The target was putative ribosomal protein YlxQ from Bacillota: MTPNKILSLLGMAQKAGKISGGAFQVEQSVKSKKARLVIISEDMSERSAKQYKDMCSYHKVPLVKYGDMESLGHAIGKEYRAAVAVNDAGFAESLLKLINASDNGGSRING

The starting antibody Fv, numbered sequentially along each chain, was: VH: QVQLVQSGAEVKKPGSSVKVSCKAFGGTLDRVGYSWVRQAPGQGLEWMGRINTIIGKTNYAQKFQGRVTLIADKSTNTAYMELSSLRSEDTAVYYCAGYTFINEVIAISIWGQGTMVTVSS VL: DIQMTQSPSSLSASVGDRVTITCRASQGISNHLAWYQQKPEKAPKSLIYAASSLQSGVPSRFSGSGSGTDFTLTISSLQPEDFATYYCQQNYGRSSTFGGGTKVEIK

The predicted pose of the binder on its target:
Amino acid sequence: MTPNKILSLLGMAQKAGKISGGAFQVEQSVKSKKARLVIISEDMSERSAKQYKDMCSYHKVPLVKYGDMESLGHAIGKEYRAAVAVNDAGFAESLLKLINASDNGGSRING
Amino acid sequence: QVQLVQSGAEVKKPGSSVKVSCKAFGGTLDRVGYSWVRQAPGQGLEWMGRINTIIGKTNYAQKFQGRVTLIADKSTNTAYMELSSLRSEDTAVYYCAGYTFINEVIAISIWGQGTMVTVSS
Amino acid sequence: DIQMTQSPSSLSASVGDRVTITCRASQGISNHLAWYQQKPEKAPKSLIYAASSLQSGVPSRFSGSGSGTDFTLTISSLQPEDFATYYCQQNYGRSSTFGGGTKVEIK
């Protein structure tokens, strides 16, 4: 998985101003109906992952697991990020397709 | 009610290996993995490494790279630390500690009771 | 590896005193700093994570502050049960490191 198309696309979405990063910003994006996709890191605890899954299910936002805190953070110009919200339908659709097709150890959590 | 129980004390000869176990009891929903920390008699705490049991990623202190192996068995909720090529200066109490992430920061939530490993001829 | 310099190495104080222990990181570690208490022949006890967040069940007389490179653990009113050695730990890098420890002796 090198080069990484998923992380590159996430970085492009960040440069386009379409990413909310971090727990508070992701929560705000989901609850305000801006979020089109939520990506959580695979190194998240079961309790934290359940909290995101429940929130995204309630608000009908797709949720997927991908990457780790370091790789997600670096993709959006930060050191660490456990969760990101993709606030654009086009980027969200493309990212979801790439992640679902990936054999990169990612796992899907249906929302 | 979360508890980490480590295997019993061991006496080892130089050049051999030791494998310390750390079994988790109670809830594991917060746990991301285990850190391993040792303490030589009269000395401070020394970080050896950690294993993220969700993704299987390991990180080792440079000092122990090549001698330490961290293992996790999800089916038994047990972590293991194996240290090879033992020397007398490896005599220490070895701790496992369960960690999680809180707002992207590692937080150790629980410590094992420690395992004394004595290396002598 | 990121070096952690902890000071002082030991101190003596009376019950009721305000005690301050410092840690300095060799590079910026944001708030990825924890504090532990260890009594003789016991496992460490987690006190503080994320530089300033108090672990559950830890008395409010313990507080942590700092960000970047300089961090402080404060005990606002020292109690007899606070006789222990205290360690800081950075968790910012791919490898972690502890400070050298501070032994607090109660007069």

All structures and binding outcomes were computational predictions, and none was measured.

The first mutant combined VH I54N and VH I55T. Both isoleucines lay against target D43, and VH I55 also touched target E42. This variant was predicted to bind far less tightly than the running best, then the starting design. It could not be placed reliably on the target, so loss of nonpolar packing was only a possible cause.

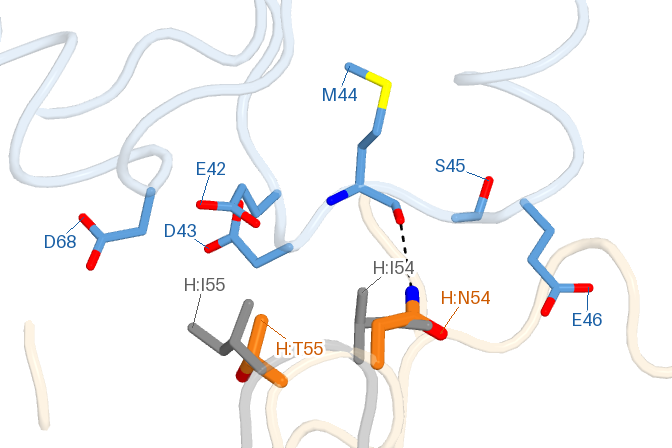
VH I54N and VH I55T are shown with target E42, D43, M44, S45, E46 and D68, with old side chains gray, new ones orange and target residues blue. The close-ups each come from a single predicted structure, whose polar contacts are dashed; some don't hold up in repeat predictions, and the text doesn't count them.

VH D30G and VL R94W each replaced a salt-bridging residue, the first paired with target R47 and the second with target E70. Once both edits were made, binding was expected to decrease sharply. No dependable complex emerged, but removing two charge pairs at once was a plausible reason.

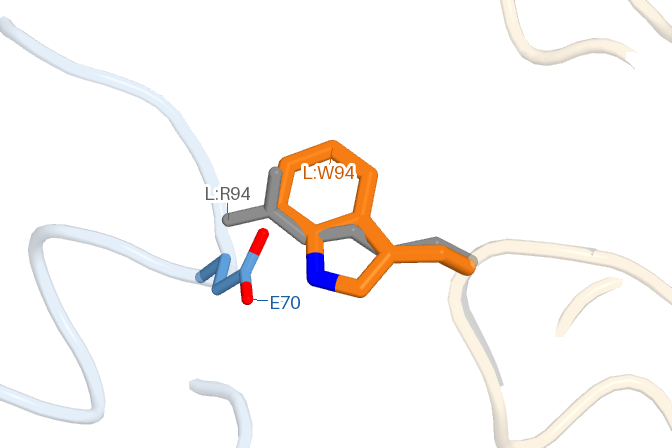
VL R94W is overlaid on the earlier design's pose beside target E70.

VH I54Y and VH I55K changed the CDR-H2 isoleucines that covered target E42 and D43. With this pair, the binder ended up with far worse predicted binding. The new contacts were uncertain, though a bulky ring and a long charged chain may have fitted poorly, even with acidic partners available to the lysine.

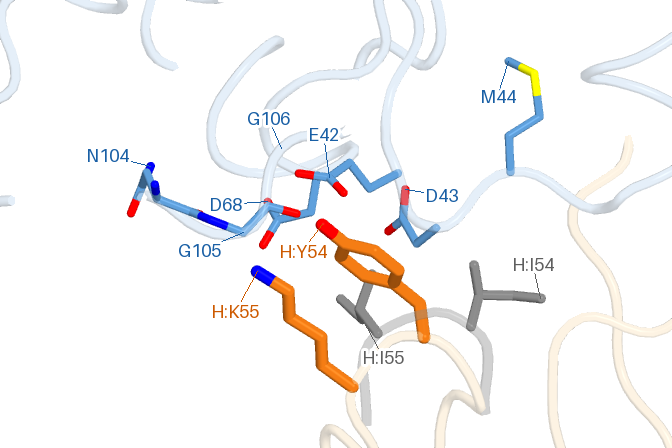
VH I54Y and VH I55K are overlaid on the earlier pose with target E42, D43, M44, D68, N104, G105 and G106.

The next mutant paired VH L29F with VL G93A. VH L29 rested on target E46 and made backbone hydrogen bonds with target E46 and R47, while VL G93 grazed target Y80. The variant was predicted to bind less tightly than the running best. VH F29 still touched target E46 but lacked the backbone bonds, and VH V32 left target S45, suggesting that the ring displaced CDR-H1. VL A93 remained a marginal contact.

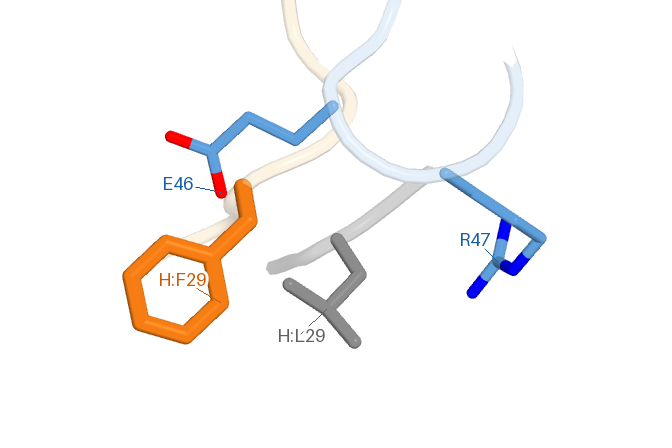
VH L29F is shown with target E46 and R47.

VH T100S removed a methyl group from a CDR-H3 residue that only brushed target S45. With this edit in place, binding was expected to decrease. The serine made no stable contact, and VH V32 again left target S45, so the threonine may have supported the local loop shape. As in the previous mutant, VH N52 gained a hydrogen bond to target D43 and VH I55 reached target D68, without a net benefit.

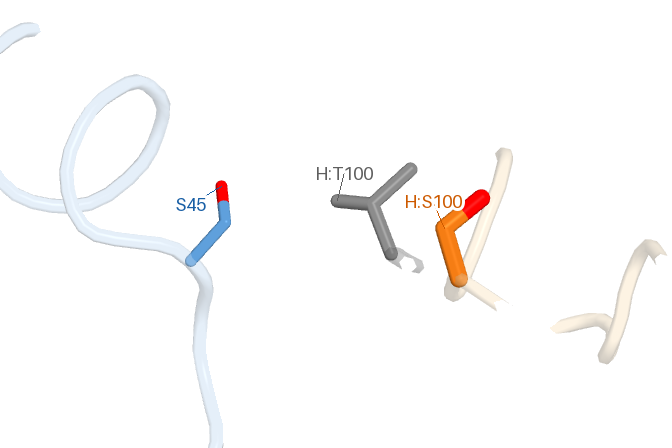
VH T100S is shown with target S45.

VH F101K replaced a ring lying against target M69, and VL R94N replaced the partner of target E70. The binder ended up far worse in predicted binding. Its position was unresolved, but placing a charge beside methionine while removing a salt bridge could explain the loss.

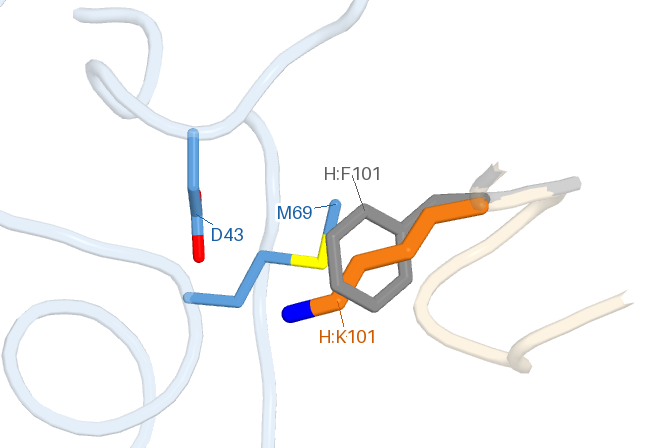
VH F101K is overlaid on the earlier pose with target D43 and M69.

VH E104W was tested with VL H32F. The glutamate touched target M69, Y80, R81 and A82 and hydrogen-bonded to the A82 backbone, while the histidine lay against target Y80. This variant was predicted to bind far less tightly than the running best. No reliable arrangement was found. Tryptophan cannot accept a backbone hydrogen bond as glutamate does and may have crowded the site, although the edits were not separated.

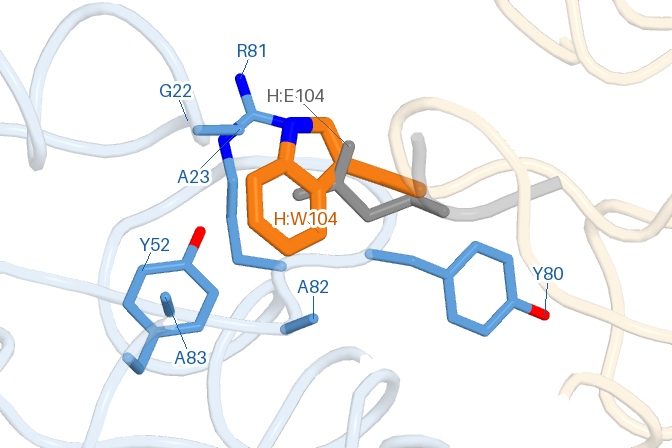
VH E104W is shown with target G22, A23, Y52, Y80, R81, A82 and A83.

VH D30L and VH F101I put aliphatic side chains in place of the salt bridge to target R47 and the ring on target M69. Once these were introduced, binding was expected to fall steeply. The model gave no trustworthy contacts, but leaving target R47 without its acidic partner probably contributed.

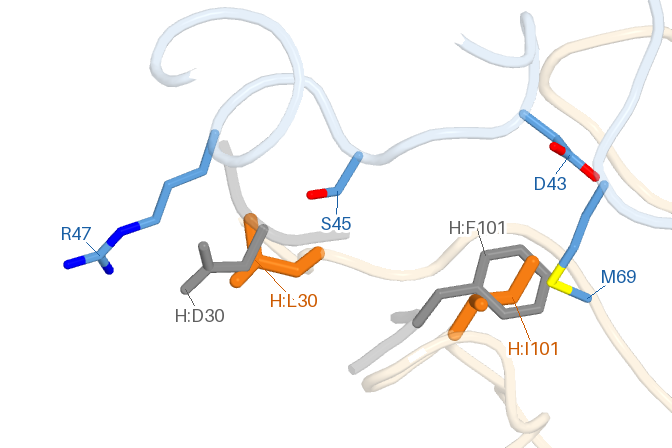
VH F101I and VH D30L are shown with target D43, S45, R47 and M69.

VH L29S and VH F101L shrank the side chains that met target E46 and M69, respectively. Here the binder ended up with much weaker computed binding. Its placement was uncertain, and reduced packing in two loops was only a tentative explanation.

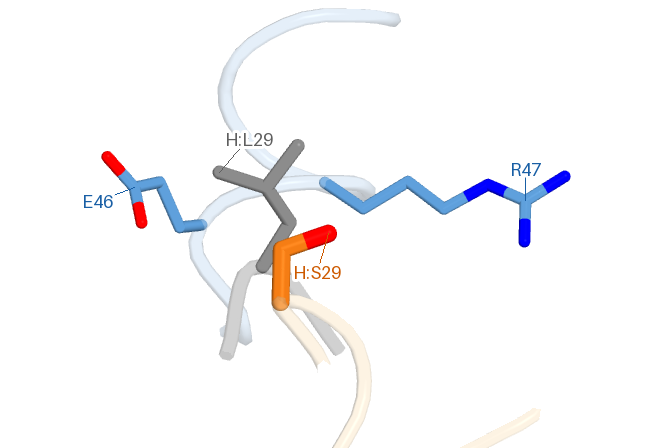
VH L29S is shown with target E46 and R47.

VH F101L, at the contact with target M69, was next combined with VL Y92F. The tyrosine lay against target E79 and made a backbone hydrogen bond to target Y80. The variant was predicted to bind far less tightly than the running best. No well-defined complex was available to explain so large an effect from conservative edits. Either the VH ring or the VL hydroxyl could have mattered.

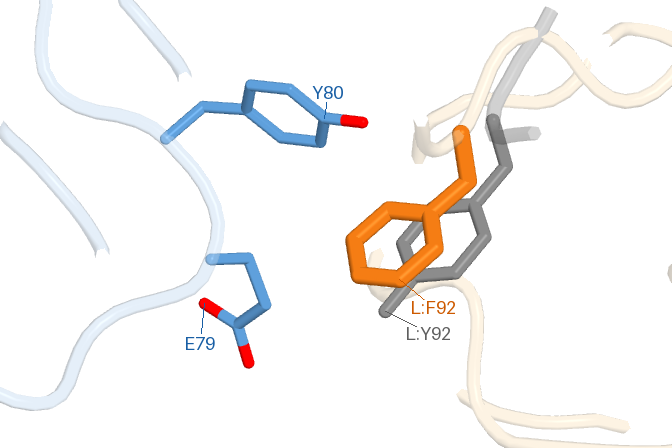
VL Y92F is shown with target E79 and Y80.

VH T28D changed a residue with no persistent target contact, and VH N52S changed one that skimmed target D43. With both edits made, binding was expected to increase, and this mutant became the running best. Neither new residue contacted the target more closely, but VH K57, already paired with target E70, gained a salt bridge to target D68. The benefit was probably indirect, perhaps through a small adjustment of CDR-H2, and could not be assigned to either edit.

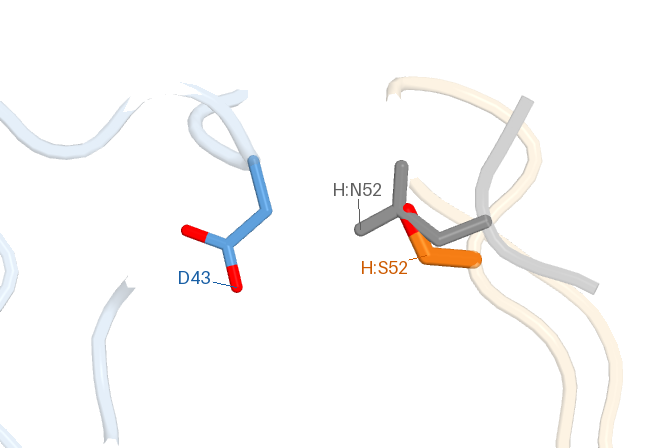
VH N52S is shown with target D43.

On that background, VH F101I altered the contact with target M69, and VH I106L altered a residue without a stable contact. The binder ended up with worse predicted binding. VH I101 still met target M69 and VH L106 remained unengaged, so the contacts did not explain the decline. A branched side chain may have covered the methionine less well than a flat ring.

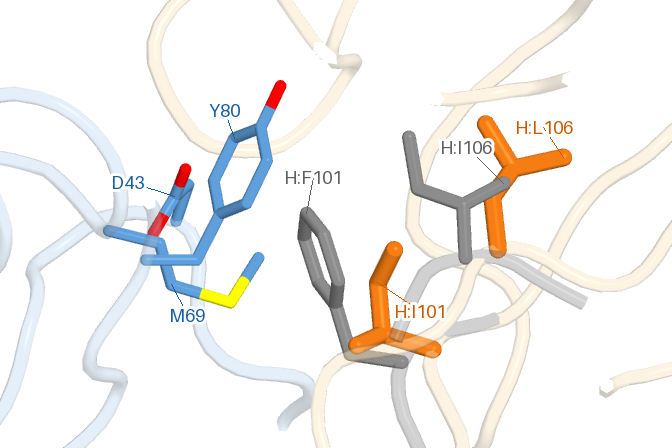
VH F101I and VH I106L are shown with target D43, M69 and Y80.

VH L29A was paired with VL N91M. The leucine held target E46 and R47 through packing and backbone hydrogen bonds, whereas the asparagine lightly touched target Y80. This variant was predicted to bind far less tightly than the running best. Its binding geometry was unclear. Alanine may have been too small to seat CDR-H1, though the longer methionine could also have interfered.

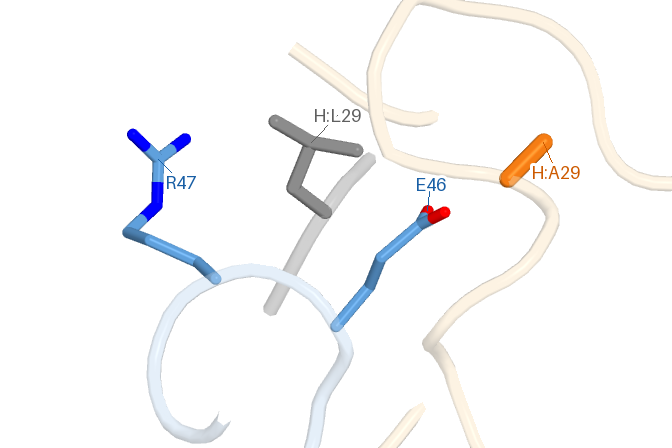
VH L29A is overlaid on the earlier pose with target E46 and R47.

VL G93S changed a glycine that, in the running best, made a backbone hydrogen bond to target Y80. Once the serine was introduced, binding was expected to increase, and the edit was carried forward. VL S93 itself only grazed target Y80, but VL Y92 now packed against that ring and VH E104 against target M69. Serine may have favored a CDR-L3 shape that positioned its neighbor better. The earlier alanine had come with VH L29F and offered no clean comparison.

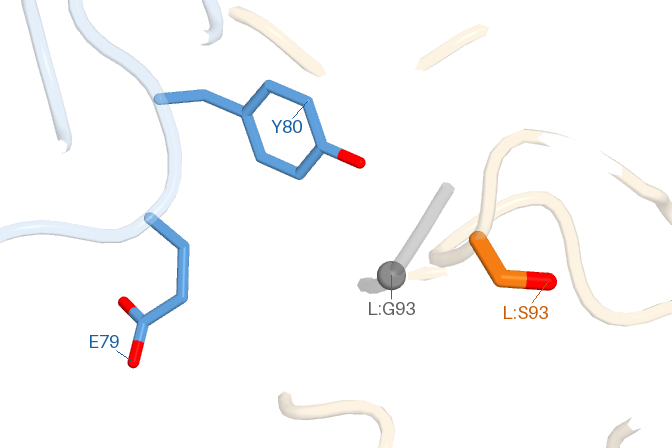
VL G93S is shown with target E79 and Y80.

VH I54N and VL H32Y changed residues that lay against target D43 and Y80, respectively. With this pair, the binder ended up with better predicted binding, and both edits were kept. VH N54 hydrogen-bonded to the backbone of target M44, and VL Y32 spanned target E79 and Y80. VH R50 gained a hydrogen bond to target Y80, while VH V32 and VH K57 gained packing against target M69 and D68, respectively. These gains apparently outweighed VH E104 losing its packing with target M69 and Y80 and its bond to target A82. VH I54N had also appeared in the first mutant, which suggested that VH I55T was the liability there, although the backgrounds differed.

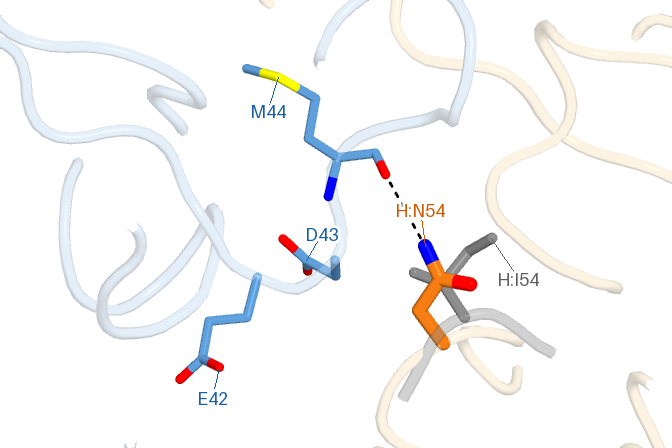
VH I54N is shown with target E42, D43 and M44.

This last mutant was the best overall and was predicted, with a confidently modelled interface, to bind far better than the starting design. It carried VH T28D, VH N52S, VH I54N, VL H32Y and VL G93S: VH: QVQLVQSGAEVKKPGSSVKVSCKAFGGDLDRVGYSWVRQAPGQGLEWMGRISTNIGKTNYAQKFQGRVTLIADKSTNTAYMELSSLRSEDTAVYYCAGYTFINEVIAISIWGQGTMVTVSS VL: DIQMTQSPSSLSASVGDRVTITCRASQGISNYLAWYQQKPEKAPKSLIYAASSLQSGVPSRFSGSGSGTDFTLTISSLQPEDFATYYCQQNYSRSSTFGGGTKVEIK

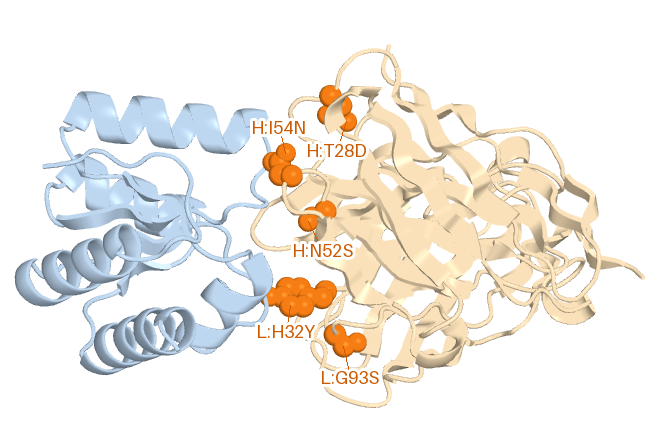
The final complex is shown with the target pale blue, the binder pale orange and side chains that differ from the start as orange spheres.

Overall, the predictions favored complementary charges around aromatic and aliphatic packing. The charge pairs were an acid at VH 30 for target R47, lysine at VH 57 for target D68 and E70, and arginine at VL 94 for target E70. Packing came from leucine at VH 29, whose backbone also bonded to target E46 and R47, isoleucine at VH 55 against target E42 and D43, and phenylalanine at VH 101 against target M69, Y80 and A82. Glutamate at VH 104 supplied a hydrogen bond to the target backbone, finally at A23. Target E79 and Y80 were best served by tyrosines at VL 32 and 92, with backbone bonds to Y80 from VL 91 to 93.

The favored edits were polar: serine at VL 93 alone and, within pairs, aspartate at VH 28, serine at VH 52, asparagine at VH 54 and tyrosine at VL 32. The predictions argued against removing the salt bridges, trimming VH T100, or replacing VH L29, I55, F101 or E104, although among these only VH T100S was tested by itself.